# Fitting a helical minibinder to a bacterial YbaK domain

How can a small protein cover the nonpolar parts of a surface without stranding the charged groups around them? That is the problem posed by this site on a bacterial YbaK/aminoacyl-tRNA synthetase-associated domain-containing protein, where methionine, leucine and aromatic side chains lie among lysines and glutamates. All structures and outcomes here come from computational prediction, and real binding may differ.

The target sequence: MNPYEKIIELLKSNKVWFEKLEHEPVYTSEQAAAVRGMDLESGAKALLFKADNDFVLVVLGGHKKVDWKKLKTHLGVKKIRMATPEEVVEQMGVEVGACYPFGNVANLRTLADKSLAEPKIISCNPGRHDVSIKFKFSDFQKLVQPEVVSVT

The starting binder, 65 residues long: QEEEEEESEENKEIVREYERRFRNGEISREFFIRVLRQRLREVESMEGESLEEFLRETIREYENQ

Backbone model:
């Protein structure tokens, strides 16, 4: 199963509410918010980092930017960089720019920025640029068990 | 500020490595530009502006070839 299919199966097998929307491909948080008809802050974007020798997925609201210093401090690492496109494919099974927030599907340590807890309903691209899903942040927390931290 | 510059230079070197691979015929122009655009979208989600401009200039250089 590809990551998209794994995410949908995860949601179905755990019987959590979600909605699926098919749309034109989107590549930015602003484009995604527009096509979904949702506020920018309820969109979840995912960035893959290499922190020293380990990969870490960071999930944040579409209106936020990652603070390098807060991220490094939380992780306790000396070196951090964004994963290369090849590393994204290797670690997450998706093309460049299609990272999904369900890090457990890729067996990745996952951090979620605290600001994502404010919307009750969040959305993301589930490993495809032309599909969005909506789900409860509380269900995301239960299924993914991210470390909820301030990294923006 | 020193740490941010070091990390930015490391990210630029990663881009230069992909540029070398393109120049050596190891990757296609399409793939290289996709790498640059993906990196740009990621940088736009991070604090800092010097890497963003570097990426935009590099994209412009290679899109028109």
């Amino acid at each position: 199963m590809n990551p998209y299919e794994k995410i949908i199966e995860l949601l179905k097998s755990n019987k959590v509410w979600f909605e699926k929307l098919e749309h034109e491909p989107v590549y930015t948080s602003e484009q995604a918010a527009a096509v979904r008809g949702m506020d920018l802050e309820s969109g979840a974007k995912a960035l893959l980092f290499k922190a020293d020798n380990d990969f870490v997925l960071v999930v944040l609201g579409g209106h936020k930017k990652v603070d390098w210093k807060k991220l490094k401090t939380h992780l306790g690492v000396k070196k951090i960089r964004m994963a290369t496109p090849e590393e994204v494919v290797e670690q997450m099974g998706v093309e460049v720019g299609a990272c999904y927030p369900f890090g457990n599907v890729a067996n990745l340590r996952t951090l979620a920025d605290k600001s994502l807890a404010e919307p009750k309903i969040i959305s993301c691209n589930p490993g495809r640029h032309d599909v969005s899903i909506k789900f409860k942040f509380s269900d995301f927390q239960k299924l993914v068990q991210p470390e909820v931290v301030s990294v923006t | 500020q020193e740490e941010e510059e070091e990390e930015s230079e490391e990210n630029k070197e990663i881009v230069r490595e992909y540029e070398r691979r393109f120049r050596n015929g190891e990757i296609s122009r399409e793939f290289f530009i996709r790498v640059l655009r993906q990196r740009l979208r990621e940088v736009e989600s991070m604090e800092g502006e010097s890497l963003e401009e570097f990426l935009r200039e590099t994209i412009r250089e290679y899109e028109n070839q």

Every mutation is in the binder. Each mutant is built from the running best, initially the starting design, and compared with it.

## Along the binder's helices

What affinity change is expected from R21→L, in the first helix?

Prediction: a decrease. Binder R21 forms a salt bridge with target E86, which leucine cannot do, and the mutant has no reliable docked position. The charge pair may help hold the helix in place.

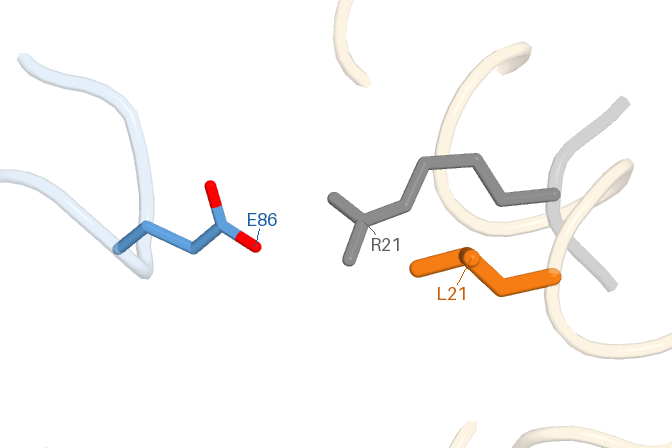
R21→L beside target E86, with the old side chain in gray, the new one in orange and the target in blue. Here and below, any dashes link polar atoms that lie close in one sampled model; only those that persist from model to model count as bonds in the text.

How does E44→Y, in the second helix, affect target engagement?

Prediction: probably no change. In the starting design the glutamate only grazes target K65, and tyrosine finds no lasting partner. Contacts come and go elsewhere without net benefit, so the starting design stays.

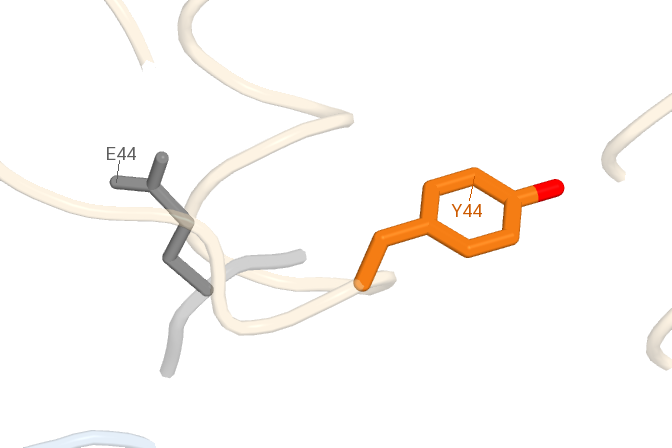
E44→Y, with the old binder laid onto the new pose and no target residue near enough to draw.

What does R39→D, also in the second helix, do to complex formation?

Prediction: it is disfavoured. Binder R39 lies against target M82 and hydrogen-bonds to the backbone of target A83. With aspartate, no dependable pose emerges. A short, negative side chain is plausibly a poor neighbour for nonpolar surface and backbone oxygens.

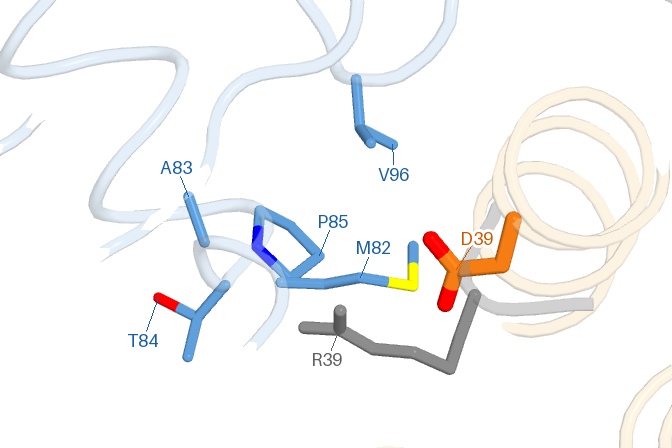
R39→D with target M82, A83, T84, P85 and V96.

Does N11→K, in the first helix, raise or lower the expected affinity?

Prediction: it lowers it. The asparagine only brushes target W68, R81 and M82, yet lysine leaves the docking uncertain. Such faint contacts explain little, though a longer, positive side chain might crowd the gap or repel target R81.

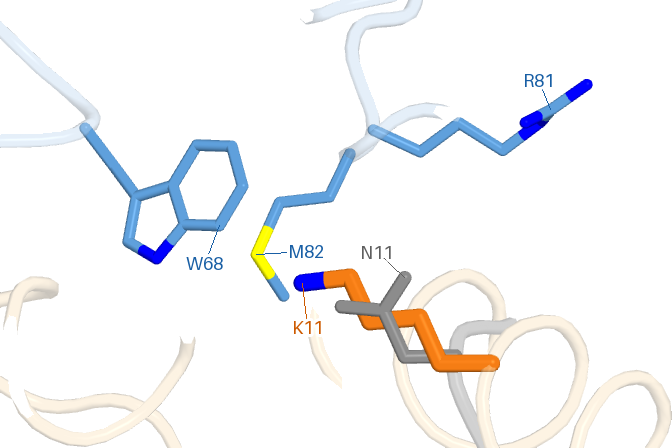
N11→K near target W68, R81 and M82.

What do R21→L, R39→K and S45→P together mean for engagement?

Prediction: probably weaker engagement. No convincing pose is found. Besides the arginine contacts, this mutant puts at risk the hydrogen bonds from binder S45 to target K45 and the backbone of target V66. Proline can disrupt backbone pairing, but R21→L is unfavourable alone, so the other mutations cannot be judged separately.

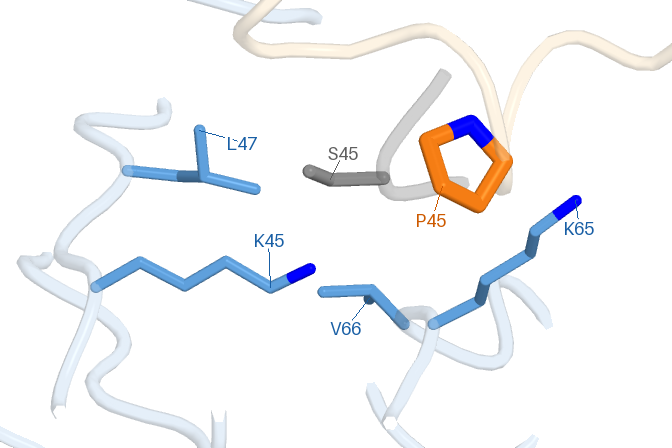
S45→P, laid onto the earlier pose, with target K45, L47, K65 and V66.

How does complex formation respond to Q38→T, in the second helix?

Prediction: it is essentially unaffected. Glutamine and threonine both rest against target V96. The shorter, branched side chain seems to fill much the same role and is not kept.

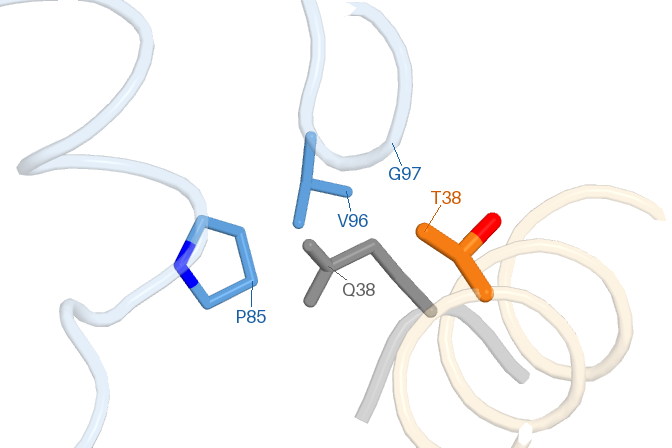
Q38→T with target P85, V96 and G97.

What is the expected affinity change for R21→K?

Prediction: none to speak of. Lysine preserves the salt bridge with target E86, although a little packing is lost elsewhere. Set beside the leucine result, this suggests that positive charge matters here more than arginine's particular shape.

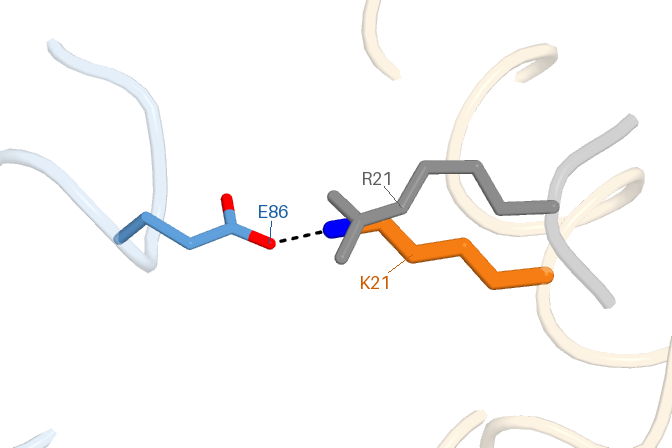
R21→K beside target E86.

What follows for engagement from E3→D, near the start of the first helix?

Prediction: probably no change. The shorter acid gives up the salt bridge with target K72, while binder R41 gains a hydrogen bond to the backbone of target Y27. This charge pair appears dispensable, perhaps because binder E7 also pairs with that lysine.

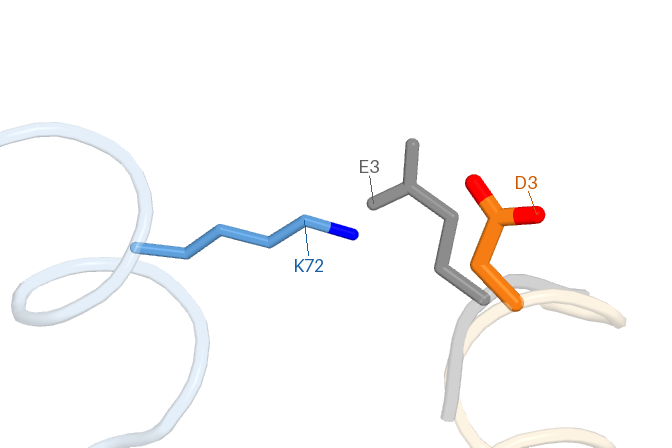
E3→D beside target K72.

And how does E7→D, one turn along, affect complex formation?

Prediction: it stays about the same. Aspartate retains the salt bridge with target K72 and packs against target I80 instead of the lysine. Either acid seems adequate, and the starting design remains the running best.

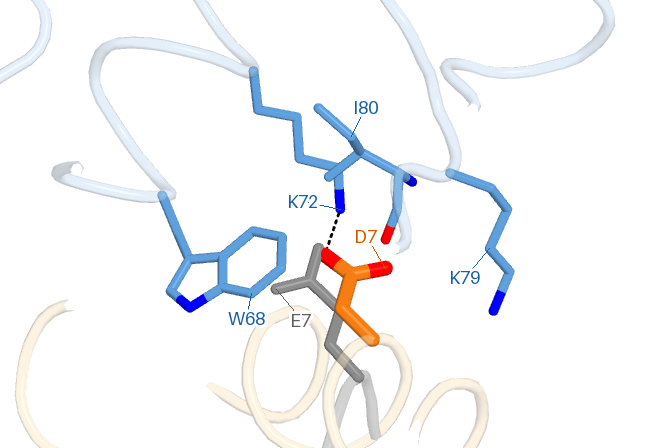
E7→D with target W68, K72, K79 and I80.

## The second helix and the loop beyond it

What affinity change is expected from Q38→G?

Prediction: a large increase. Glycine hardly meets target V96 and G97, but its neighbours gain contacts: binder R34 packs against target E95, binder E42 against target V96, and binder R41 hydrogen-bonds to target N125. The salt bridge from binder E7 to target K72 is lost.

Glycine usually destabilises a helix, but removing the side chain may let this one settle closer to the target, which threonine would still obstruct. This mutant becomes the running best.

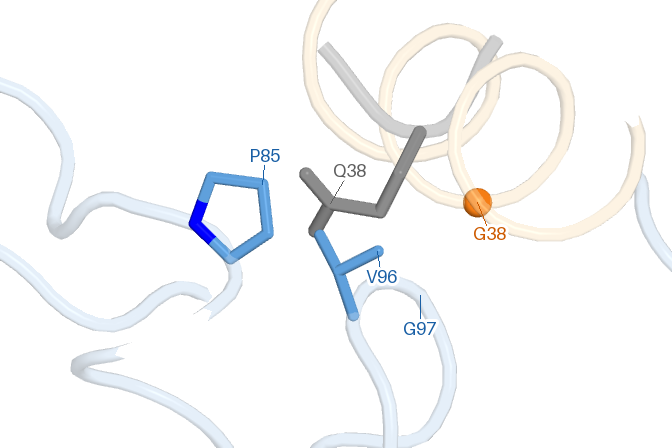
Q38→G with target P85, V96 and G97.

What is the consequence for engagement of combining R34→E, E42→D and the loop mutation E47→D?

Prediction: probably much weaker engagement. Binder position 34 trades a salt bridge with target E95 for a like-charge encounter, despite new contact with target Y27. Binder D42 still touches target L47 but exchanges target V96 for M82. Binder D47 loses the backbone hydrogen bond to target V66 and sits near the negative target D67. Repulsion is a reasonable suspect, though no single mutation can be blamed.

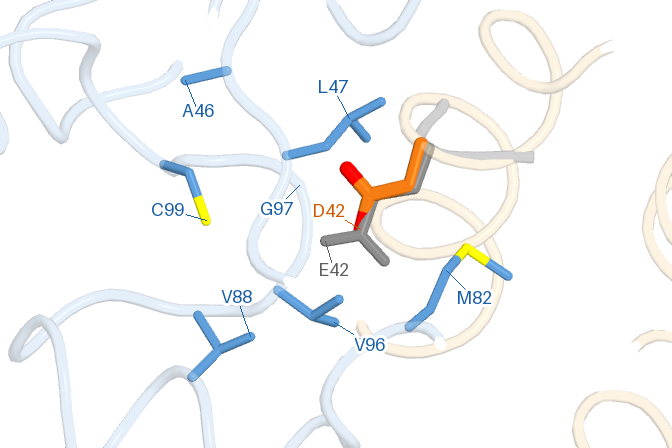
E42→D with nearby target residues, including L47, M82, V96 and G97.

What does E47→P, on its own, do to complex formation?

Prediction: it is strongly favoured. The glutamate's backbone hydrogen bond with target V66 disappears, and the proline ring packs against target W68. Binder E7 also gains contacts with target W68, R81 and M82.

Proline suits an aromatic face and restricts loop motion, and it removes an acid from the vicinity of target D67. Together these effects may outweigh the lost bond. The mutation joins G38 in the running best.

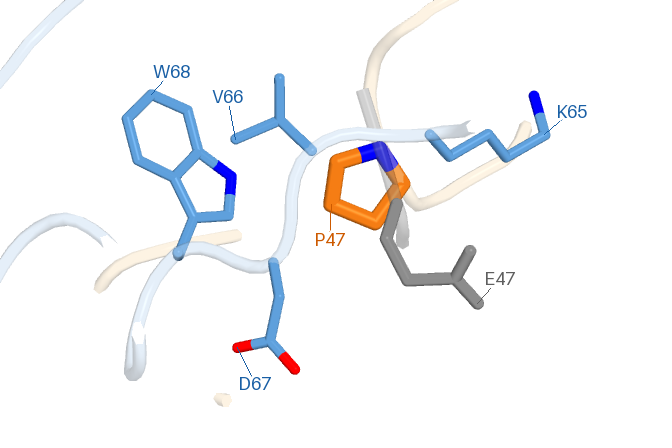
E47→P with target K65, V66, D67 and W68.

What is the expected affinity change for E44→F?

Prediction: a decrease. In the running best, binder E44 now packs against target T28 and S29 and hydrogen-bonds to the serine's side chain and backbone. Phenylalanine keeps only the backbone link to target K65. An aromatic ring was tolerated here earlier, probably because the glutamate then had so little to lose.

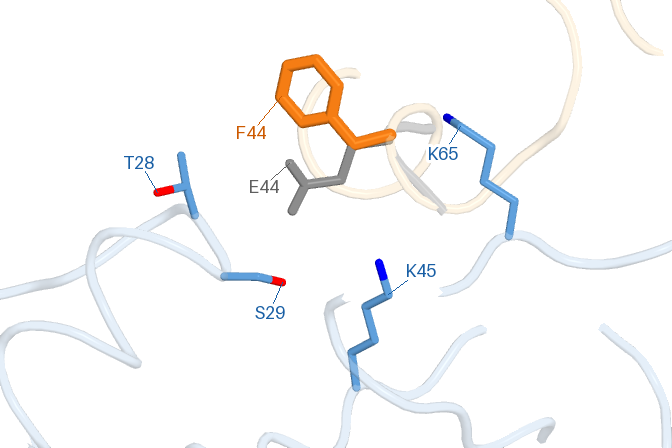
E44→F with target T28, S29, K45 and K65.

How does R37→K, in the second helix, affect engagement?

Prediction: probably no change. Both side chains lie against target Y27, and either presumably offers the ring enough chain length and positive charge. Arginine stays.

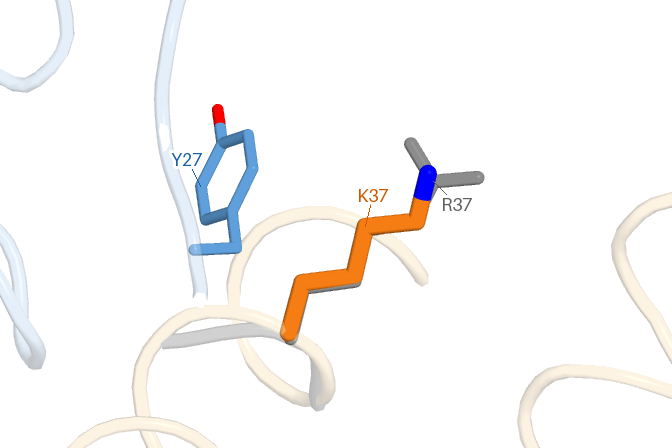
R37→K beside target Y27.

## Across the face of the interface

How does complex formation respond to E4→Y, R41→Y and S45→F together?

Prediction: it is favoured. Binder Y4 packs against target W68, as the glutamate did. Binder Y41 gives up arginine's hydrogen bonds to target V26 and N125, escapes a like-charge approach to target R36, and lies against target Y27, T28 and K45. Binder F45 loses serine's hydrogen bond to target K45 but packs against that lysine and target L60 and G62, keeping the backbone pairing with target V66.

Broader packing seems to repay the lost polar contacts, though this mutant alone cannot divide the credit. All three mutations enter the running best.

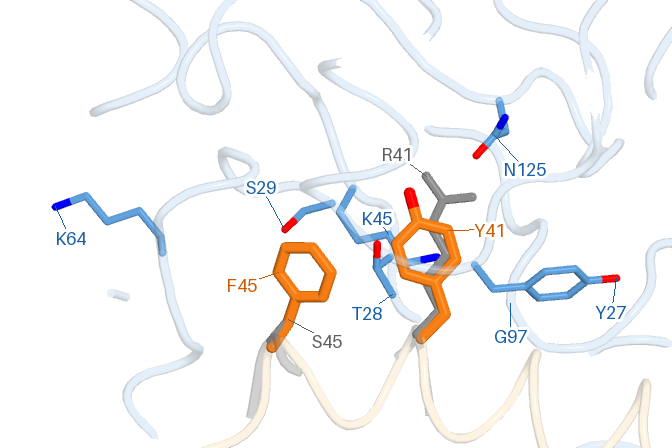
R41→Y and S45→F with nearby target residues, including Y27, T28, S29 and K45.

What affinity change is expected from R39→L?

Prediction: none to speak of. Binder R39 packs against target M82, T84, P85 and V96 and hydrogen-bonds to the A83 backbone, whereas leucine only skims M82 and V96. The contacts do not explain why so large a loss is tolerated. Aspartate's earlier penalty may have come from its charge, though the binder has changed since then. Arginine is retained.

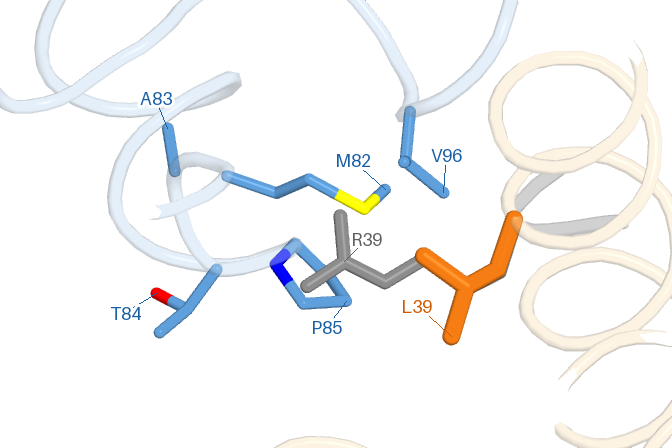
R39→L with target M82, A83, T84, P85 and V96.

What happens to engagement with Y41→R, which restores the original residue?

Prediction: it probably weakens. Arginine still touches target Y27 and hydrogen-bonds to target H129, but loses the packing against target T28 and K45. Binder R37, E42 and E44 each lose some packing too. Because only position 41 changes, this supports a contribution from Y41 itself, perhaps because a neutral ring suits a spot beside a lysine.

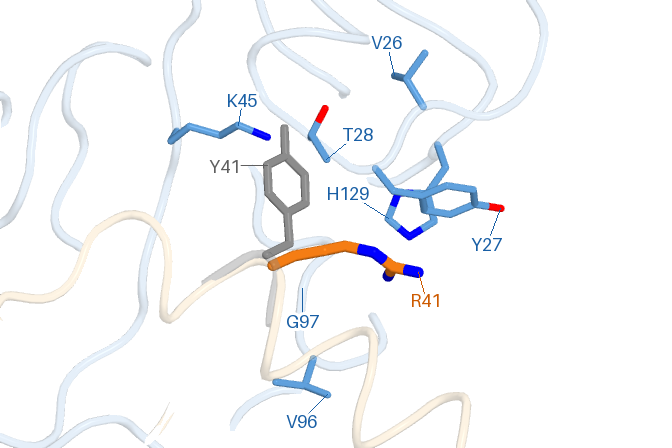
Y41→R with nearby target residues, including Y27, T28, K45 and H129.

What does M46→L, in the loop, do to complex formation?

Prediction: it is disfavoured. Binder M46 nestles among target L47, F49, V66, W68 and M82. Leucine makes no lasting contact, and the pose shifts, costing binder Y4 its contact with target W68. Both side chains are hydrophobic, so the difference probably lies in methionine's longer, unbranched, flexible shape.

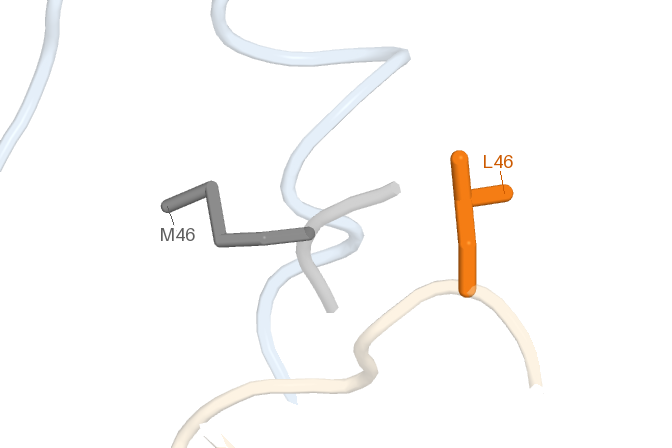
M46→L, with the old binder laid onto the new pose and no target residue near enough to draw.

What is the expected affinity change for E44→F in the current running best, with Y4, Y41 and F45 present?

Prediction: a large decrease. The glutamate's contacts with target T28, S29 and K65 vanish, and the binder adopts a different pose, with F44 against target D67 and paired with the V66 backbone. The hydrogen bonds to target S29 seem to help set the binder's position, a job phenylalanine cannot do.

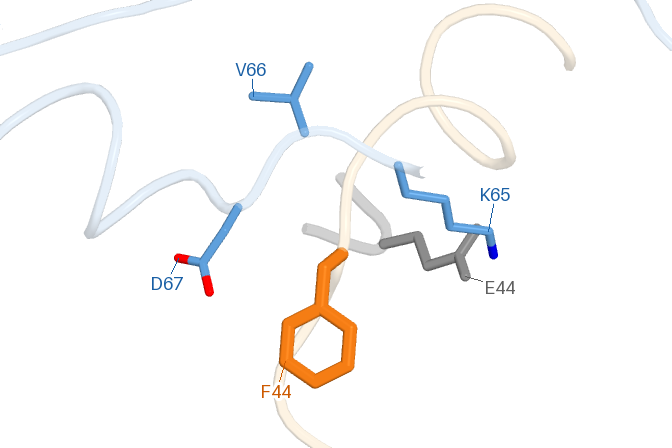
E44→F, with the old binder laid onto the new pose, beside target K65, V66 and D67.

## The whole interface

The best design overall carries E4→Y, Q38→G, R41→Y, S45→F and E47→P. It is predicted to bind far better than the starting design, and its interface is modelled with confidence.

Its sequence: QEEYEEESEENKEIVREYERRFRNGEISREFFIRVLRGRLYEVEFMPGESLEEFLRETIREYENQ

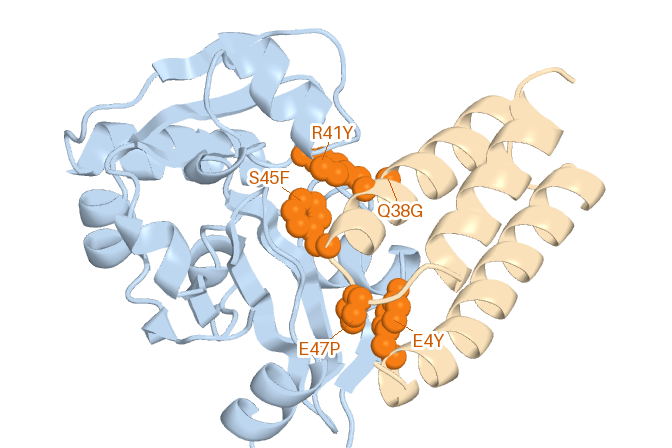
The final complex, with the target in pale blue, the binder in pale orange and the side chains that differ from the start as orange spheres.

What, then, does this target want? The predictions favor a closely fitted second helix and loop. Binder position 46 does better with methionine than leucine in the hydrophobic patch around target F49, W68 and M82, while proline at 47 rests against the tryptophan. Glycine at binder position 38 appears to make room near target V96 and G97. Tyrosine at 41 covers target Y27, T28 and K45. Binder F45 and Y4 also pack against the target, though their separate contributions are unknown.

Around this packing, the predictions favor selected polar partners: glutamate at binder position 44 for target S29, and arginine or lysine at 21 for target E86. Binder positions 3, 7 and 37 tolerate conservative swaps, and 39 accepts leucine in the improved interface.

The predictions argue against leucine at binder position 21, lysine at 11, aspartate at 39, and phenylalanine at 44 once the glutamate has found its partner. Acids close to target E95 or D67 are also suspect, although that evidence comes from mutations made together.